# Nanobody side chains at the interface with an MbcA/ParS/Xre antitoxin

The target was an MbcA/ParS/Xre antitoxin family protein.

Target sequence: MTDLEILSSDVIALGNQLRAASLRALEIITVTDGELAEKLLQTFGNADFAASWLVLSQPHFNGKNPLEVLSGGQRDEVVNVLRRIQYGICA

Starting nanobody, numbered sequentially along the chain: QVQLQESGGGLVQAGGSLRLSCAVSGSTISDYIMGWYRQAPGKQREFVASIFDSGTTLYRDSVKGRFTISRDNAKNTVYLQMNSLKPEDTAVYYCNANDIPYSFGRPAENYWGQGTQVTVSS

Predicted complex (target, then binder):
């Protein structure tokens, strides 16, 4: 097995762990804030894209991910960005 | 080769009911977040309902109380019970499966069915 093959396997495994955690976060939001969860699924068109957005750094949040912003209590900032994306302002 | 096959669509009068089915082959639905989306001509695809592997459900606000998502793991099938149907519910309904990747070295996957037409007449 080449060094690149080993690294590729490790990267996939770490990515899957992050994806699983992100989908768990989406489920927690579904239970605690159904309106936000609906907006996430509507905006991104499936659970995987919505969850991925929650854990990736965003320019809208100065390099923070949306989950960090939500955990900091700034729900309205996240909702405002989702509205912009949904209505085509920020794609 | 995971495949999703929707069925149960058709023509129904306003106020009526339909039950959509999504039969999954090539994998076990307990490994997925299952969902229903719909698309009317000229409109963006919109979220309808989702069910997590835990059983947690989520609904679009406009269908809440009228539609129920459920699953039968033994039949490997997801359902959408649609009651009190309205003309604005007319669309092609798509089943979606989002893989929950608990296995090392395996890429996450997202699958769509071919869709089933629901037409609600007044």
């Amino acid at each position: 097995m080449t060094d690149l093959e080993i690294l590729s396997s490790d990267v996939i495994a770490l990515g899957n762990q992050l994806r699983a955690a992100s989908l768990r976060a989406l489920e927690i939001i579904t239970v605690t804030d159904g309106e936000l969860a609906e907006k996430l699924l509507q905006t991104f068109g499936n659970a995987d894209f919505a969850a991925s957005w929650l854990v990736l750094s965003q320019p809208h949040f100065n390099g923070k991910n949306p989950l960090e912003v939500l955990s900091g209590g700034q729900r309205d900032e996240v909702v405002n960005v989702l509205r912009r994306i949904q209505y085509g302002i920020c794609a | 080769q995971v495949q999703l096959q929707e069925s149960g669509g058709g023509l129904v009068q306003a106020g009526g009911s339909l039950r959509l089915s999504c039969a999954v082959s090539g994998s076990t639905i307990s490994d997925y977040i299952m969902g229903w989306y719909r698309q009317a001509p000229g409109k963006q695809r919109e979220f309808v309902a989702s069910i997590f592997d835990s059983g947690t459900t989520l609904y679009r606000d406009s269908v809440k109380g009228r539609f129920t998502i459920s699953r039968d793991n033994a039949k490997n099938t997801v359902y959408l019970q649609m009651n009190s149907l309205k003309p604005e519910d007319t669309a092609v309904y798509y089943c979606n499966a989002n893989d929950i990747p608990y296995s090392f070295g395996r890429p996450a996957e997202n699958y769509w069915g071919q869709g089933t037409q629901v037409t609600v007449s007044s």

All structures and effects described here were predicted, and none rests on a binding measurement.

## Contacts from the CDR loops

The swap Y102F, in the binder's CDR3, was predicted to be harmless. The tyrosine had no consistent contact with the target, and phenylalanine only grazed target N16, so the hydroxyl probably contributed little. Small shifts elsewhere, including a new salt bridge from binder D53 to target R24, brought no net gain, and the starting design was kept.

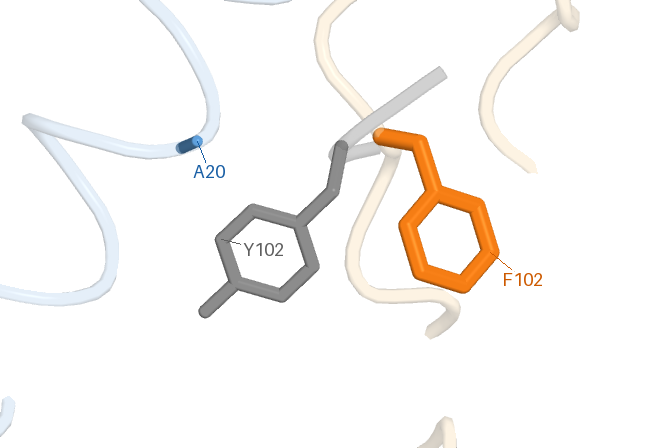
Y102F near target A20, with the old side chain in gray, the new one in orange and the target residue in blue. Only one of the repeated predictions is pictured each time, with dashes for its possible hydrogen bonds; the description keeps to bonds found in a majority of the models.

With I33D in CDR1, the modelled interface deteriorated sharply. Isoleucine had rested against target L23 and A47, whereas the mutant could not be placed reliably on the target. A carboxylate presumably suited this nonpolar patch poorly, since it would shed water without gaining a partner. I33 stayed.

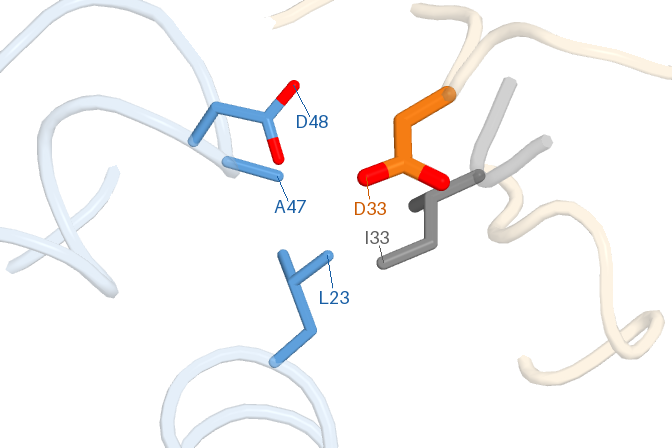
I33D with target L23, A47 and D48.

D53T, in CDR2, was predicted to be very harmful and was dropped. The aspartate lay close to target E27, so removing its negative charge might have eased a repulsion, yet the mutant had no dependable binding mode. The starting contacts did not explain this result.

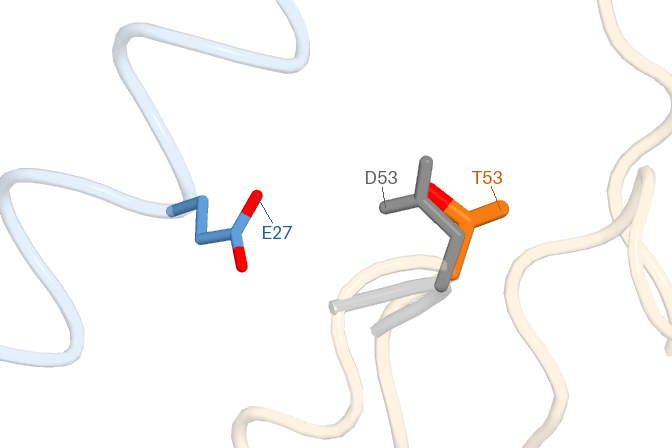
D53T beside target E27.

The CDR3 swap N110L also caused a large deterioration in the model. Asparagine had only brushed target N46 and D48, but with leucine the binder's placement became uncertain. A hydrophobic group may have fitted badly beside these polar residues, or the loop may have needed asparagine for its shape. N110 was retained.

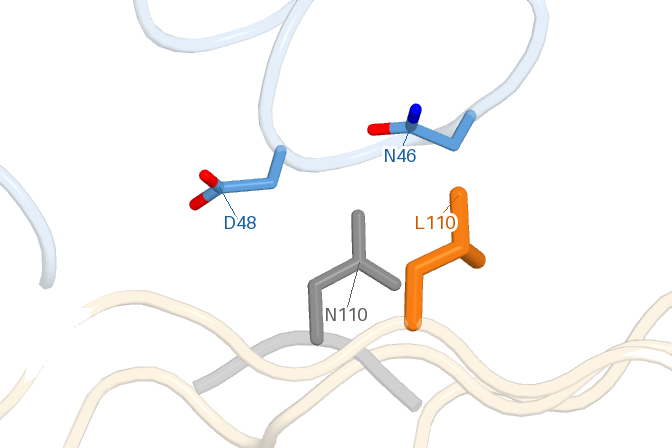
N110L with target N46 and D48.

F104T, in the same loop, was predicted to be helpful and gave the best design so far. Phenylalanine had leaned on target A13, while threonine made only glancing contact with target N16. Elsewhere, binder R60 settled against target E38, and binder D61 no longer sat near that like charge. Binder N98 gained packing with target D48 and moved its hydrogen bond from that residue's backbone to the backbone of A47. A small polar residue may have suited this edge better than a large ring, although the benefit could also have come from the distant adjustments.

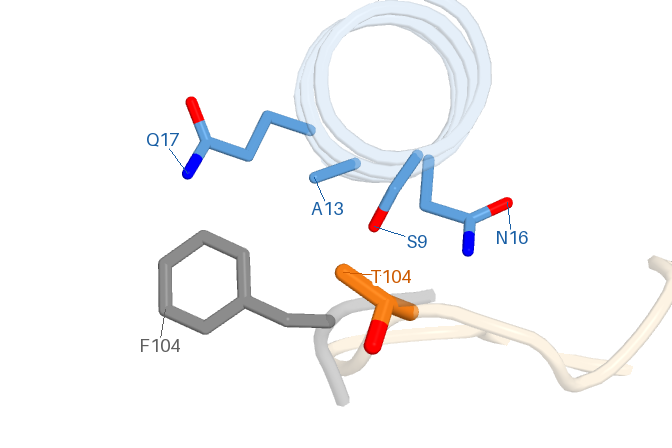
F104T with target S9, A13, N16 and Q17.

## CDR2 and the target surface from E27 to L41

Added to the F104T design, L58N was predicted to be severely harmful and was discarded. This CDR2 leucine had covered target T30, G34, A37 and L41, and no trustworthy complex emerged without it. Asparagine is similar in size but polar, which suggested that this mostly nonpolar surface needed a hydrophobic partner.

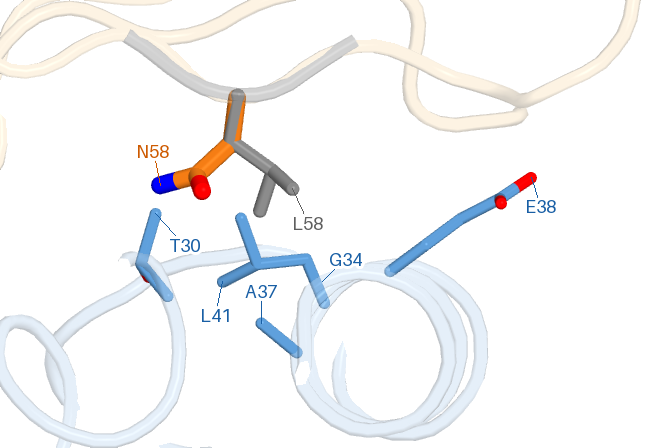
L58N superimposed on the earlier design's pose, with target T30, G34, A37, E38 and L41.

The modelled interface improved with S54T, also in CDR2. Serine had formed a hydrogen bond to target E27, and threonine kept that bond while also packing against the glutamate. Its extra methyl group plausibly added contact without sacrificing the hydroxyl. In the binder's CDR3, the T104 backbone gained a hydrogen bond to target N16, N98 returned its bond to the target D48 backbone, and Y102 lost contact with target A20. S54T/F104T became the best design so far.

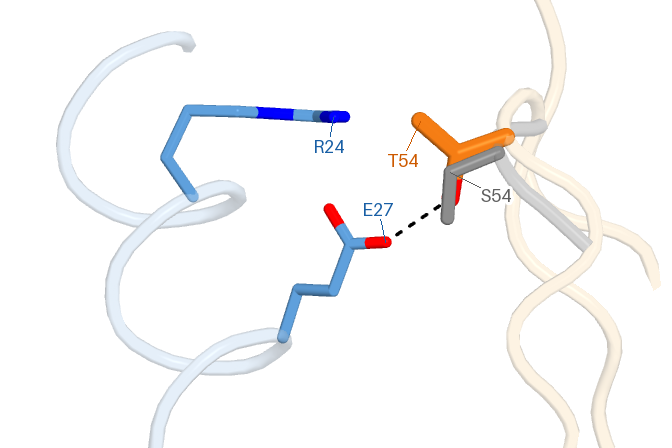
S54T with target R24 and E27.

## CDR3 beside target N16 and R19

R106T left the modelled interface about as good as before and was not adopted. Arginine had bonded to target N16 through its backbone, whereas threonine only skimmed that residue. Binder R60 also lost its packing with target E38. Neither contact appeared to be decisive.

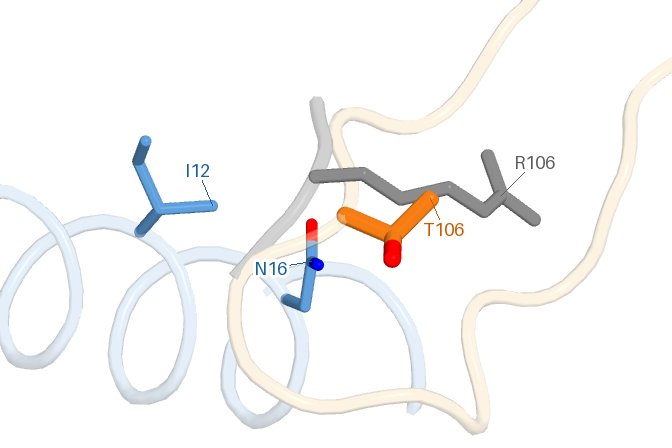
R106T with target I12 and N16.

A108E was predicted to be harmless but offered no gain, so alanine stayed. Alanine had lain against target R19. Glutamate could in principle have paired with that arginine, but it made only faint contact and no salt bridge. The backbone hydrogen bonds from binder T104 and R106 to target N16 disappeared too, again suggesting a tolerant edge.

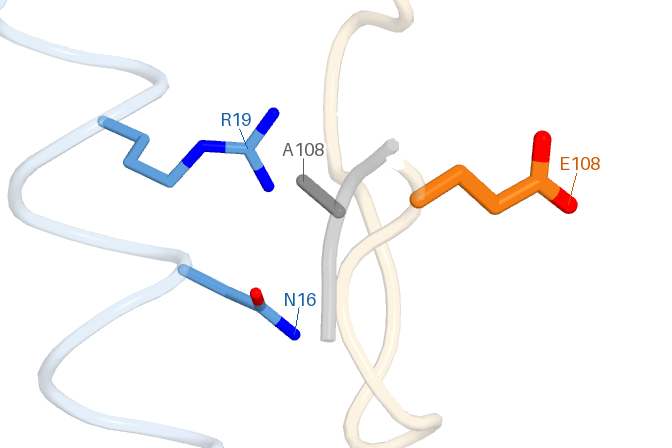
A108E with target N16 and R19.

## CDR1 and CDR2 near target L23 and R24

The CDR1 swap I33L was predicted to be neutral and was not carried forward. Isoleucine had contacted target L23 and A47, and leucine kept only A47. Binder Y37 meanwhile traded a hydrogen bond to the target N46 backbone for packing with that residue. Taken with I33D, this suggested that hydrophobic character mattered more here than exact shape.

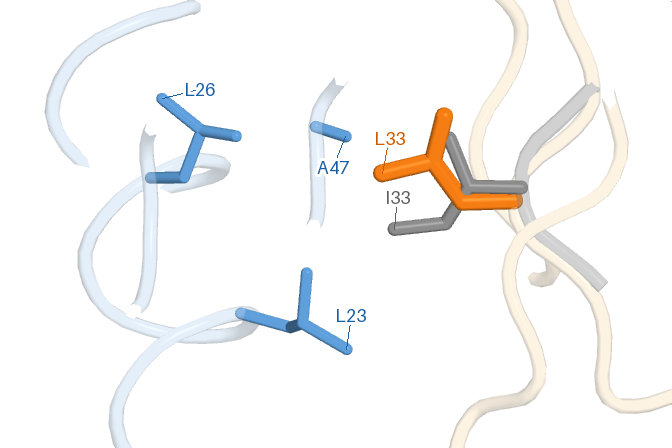
I33L with target L23, L26 and A47.

With D53L in CDR2, the modelled interface deteriorated greatly, and the swap was rejected. In the best design so far, D53 formed a salt bridge with target R24 while still lying near target E27. Leucine made no lasting target contact, and minor gains at binder N98 and Y102 did not compensate. Losing the salt bridge may have contributed, but threonine had also been harmful in a design that lacked it. Aspartate may therefore have supported the shape of the loop as well.

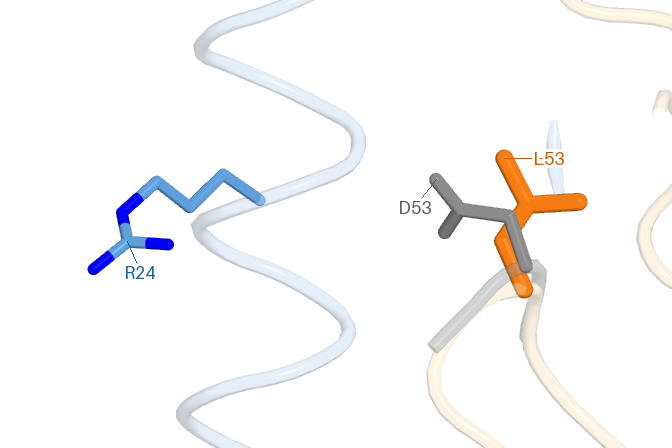
D53L beside target R24.

## Polar and charged positions along CDR3

R106K was predicted to be harmless, and arginine was left in place. Lysine preserved both the positive charge and the backbone hydrogen bond to target N16. Since threonine had been tolerated too, the side chain here seemed to matter little.

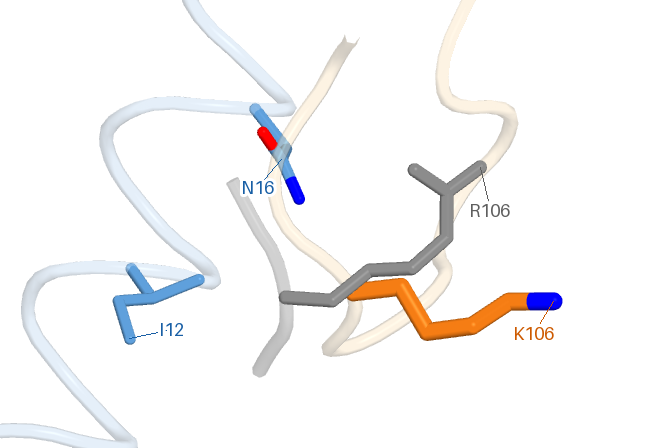
R106K with target I12 and N16.

At the base of CDR3, N96Q made no appreciable difference to the prediction and was set aside. Both amides made only marginal contact with target N46, so the longer chain apparently reached nothing useful. The hydrogen bond from binder N98 shifted from the backbone of target D48 to that of A47.

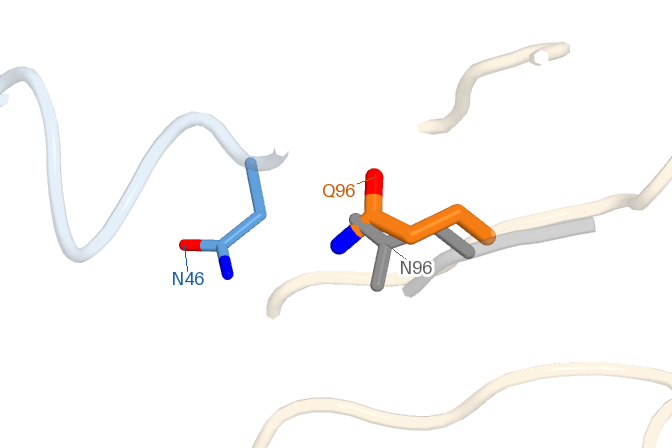
N96Q beside target N46.

The charge reversal D99R was predicted to be helpful, making S54T/D99R/F104T the best design so far. Aspartate and arginine each only brushed target L23, and the one change elsewhere was the loss of the hydrogen bond from binder Y37 to the target N46 backbone. These contacts did not account for the improvement. Longer-range electrostatics or a change in loop conformation remained possible causes.

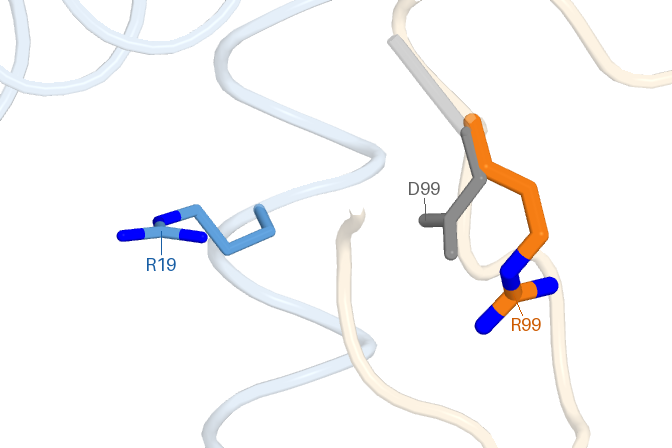
D99R near target R19.

## The start of CDR2

S50P was predicted to be harmful, and serine was kept. Serine had scarcely reached target L41, whereas proline packed against it. However, binder L58 lost its own contact with L41, binder N98 lost its packing with target A47, and binder D61 moved near the like charge of target E38. New packing between binder Y37 and target N46 did not offset this. Proline restricts the backbone and lacks an amide hydrogen, so it may have distorted the strand leading into the loop.

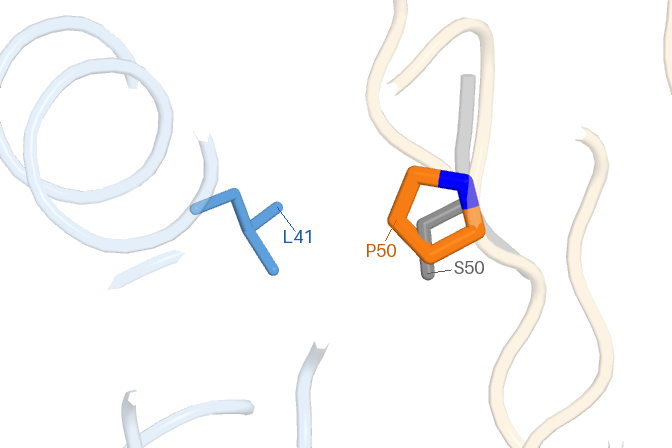
S50P beside target L41.

The modelled interface deteriorated drastically with F52V, which was discarded. The phenylalanine ring had spanned target L26, E27 and T30, and the mutant had no reliable docked position. Valine was probably too small to cover this stretch of helix.

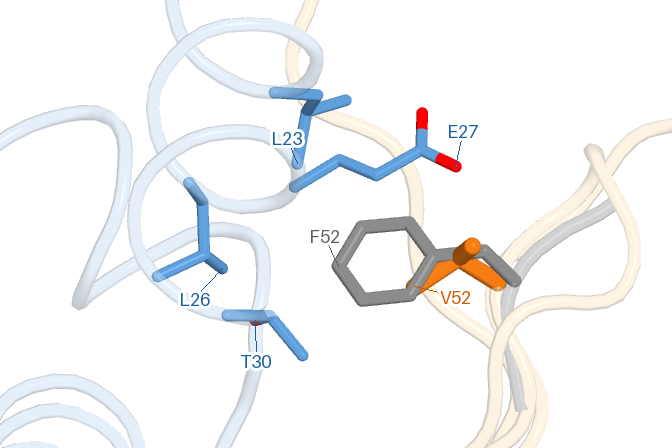
F52V superimposed on the earlier design's pose, with target L23, L26, E27 and T30.

F52I was likewise predicted to be very harmful, so F52 remained. Isoleucine is larger than valine, yet replacing the ring that lay on target L26, E27 and T30 again left the complex uncertain. Hydrophobicity alone seemed insufficient. The site may have needed a broad, flat ring, or may have disfavored the β-branching common to both replacements.

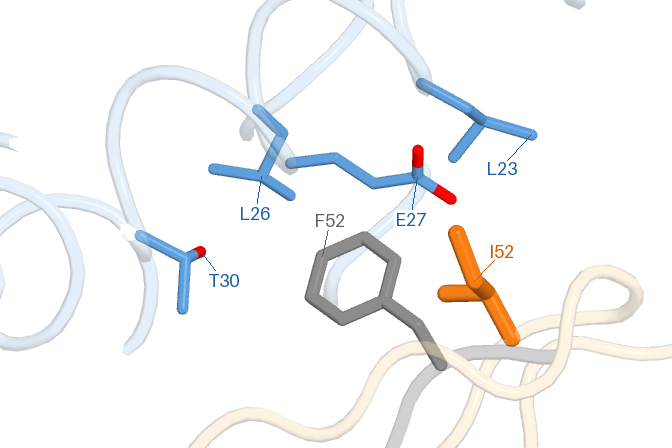
F52I with target L23, L26, E27 and T30.

## The whole interface

The best design overall carried S54T/D99R/F104T. Its interface was modelled with confidence and was predicted to be much better than that of the starting nanobody.

Final sequence: QVQLQESGGGLVQAGGSLRLSCAVSGSTISDYIMGWYRQAPGKQREFVASIFDTGTTLYRDSVKGRFTISRDNAKNTVYLQMNSLKPEDTAVYYCNANRIPYSTGRPAENYWGQGTQVTVSS

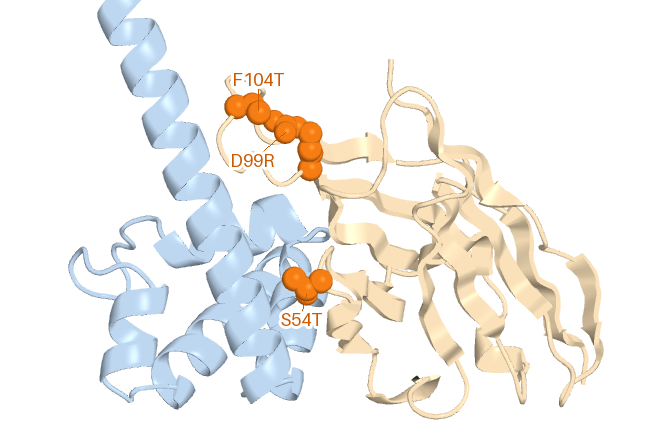
The final complex, with the target in pale blue, the binder in pale orange and the side chains changed by S54T/D99R/F104T as orange spheres.

The predictions favored hydrophobic coverage of the target's helices. This meant an aromatic ring at binder position 52 against target L26, E27 and T30, leucine at 58 against target T30, G34, A37 and L41, and isoleucine or leucine at 33 beside target A47. Among the binder's polar positions, they favored aspartate at 53, asparagine at 110, and threonine at 54, which both bonded to and packed against target E27. Threonine at 104 and arginine at 99 were also preferred, for less certain reasons.

The binder's F47 and R60 near target E38 and Q42, T56 at target E27, N98 at target A47 and D48, and I100 and P101 around target A20 also formed part of the modelled interface, but were never varied. Binder positions 96, 102, 106 and 108 tolerated the swaps tried without benefiting from them. The predictions disfavored a charged or polar residue in place of I33 or L58, smaller branched side chains at 52, proline at 50, threonine or leucine at 53, and leucine at 110.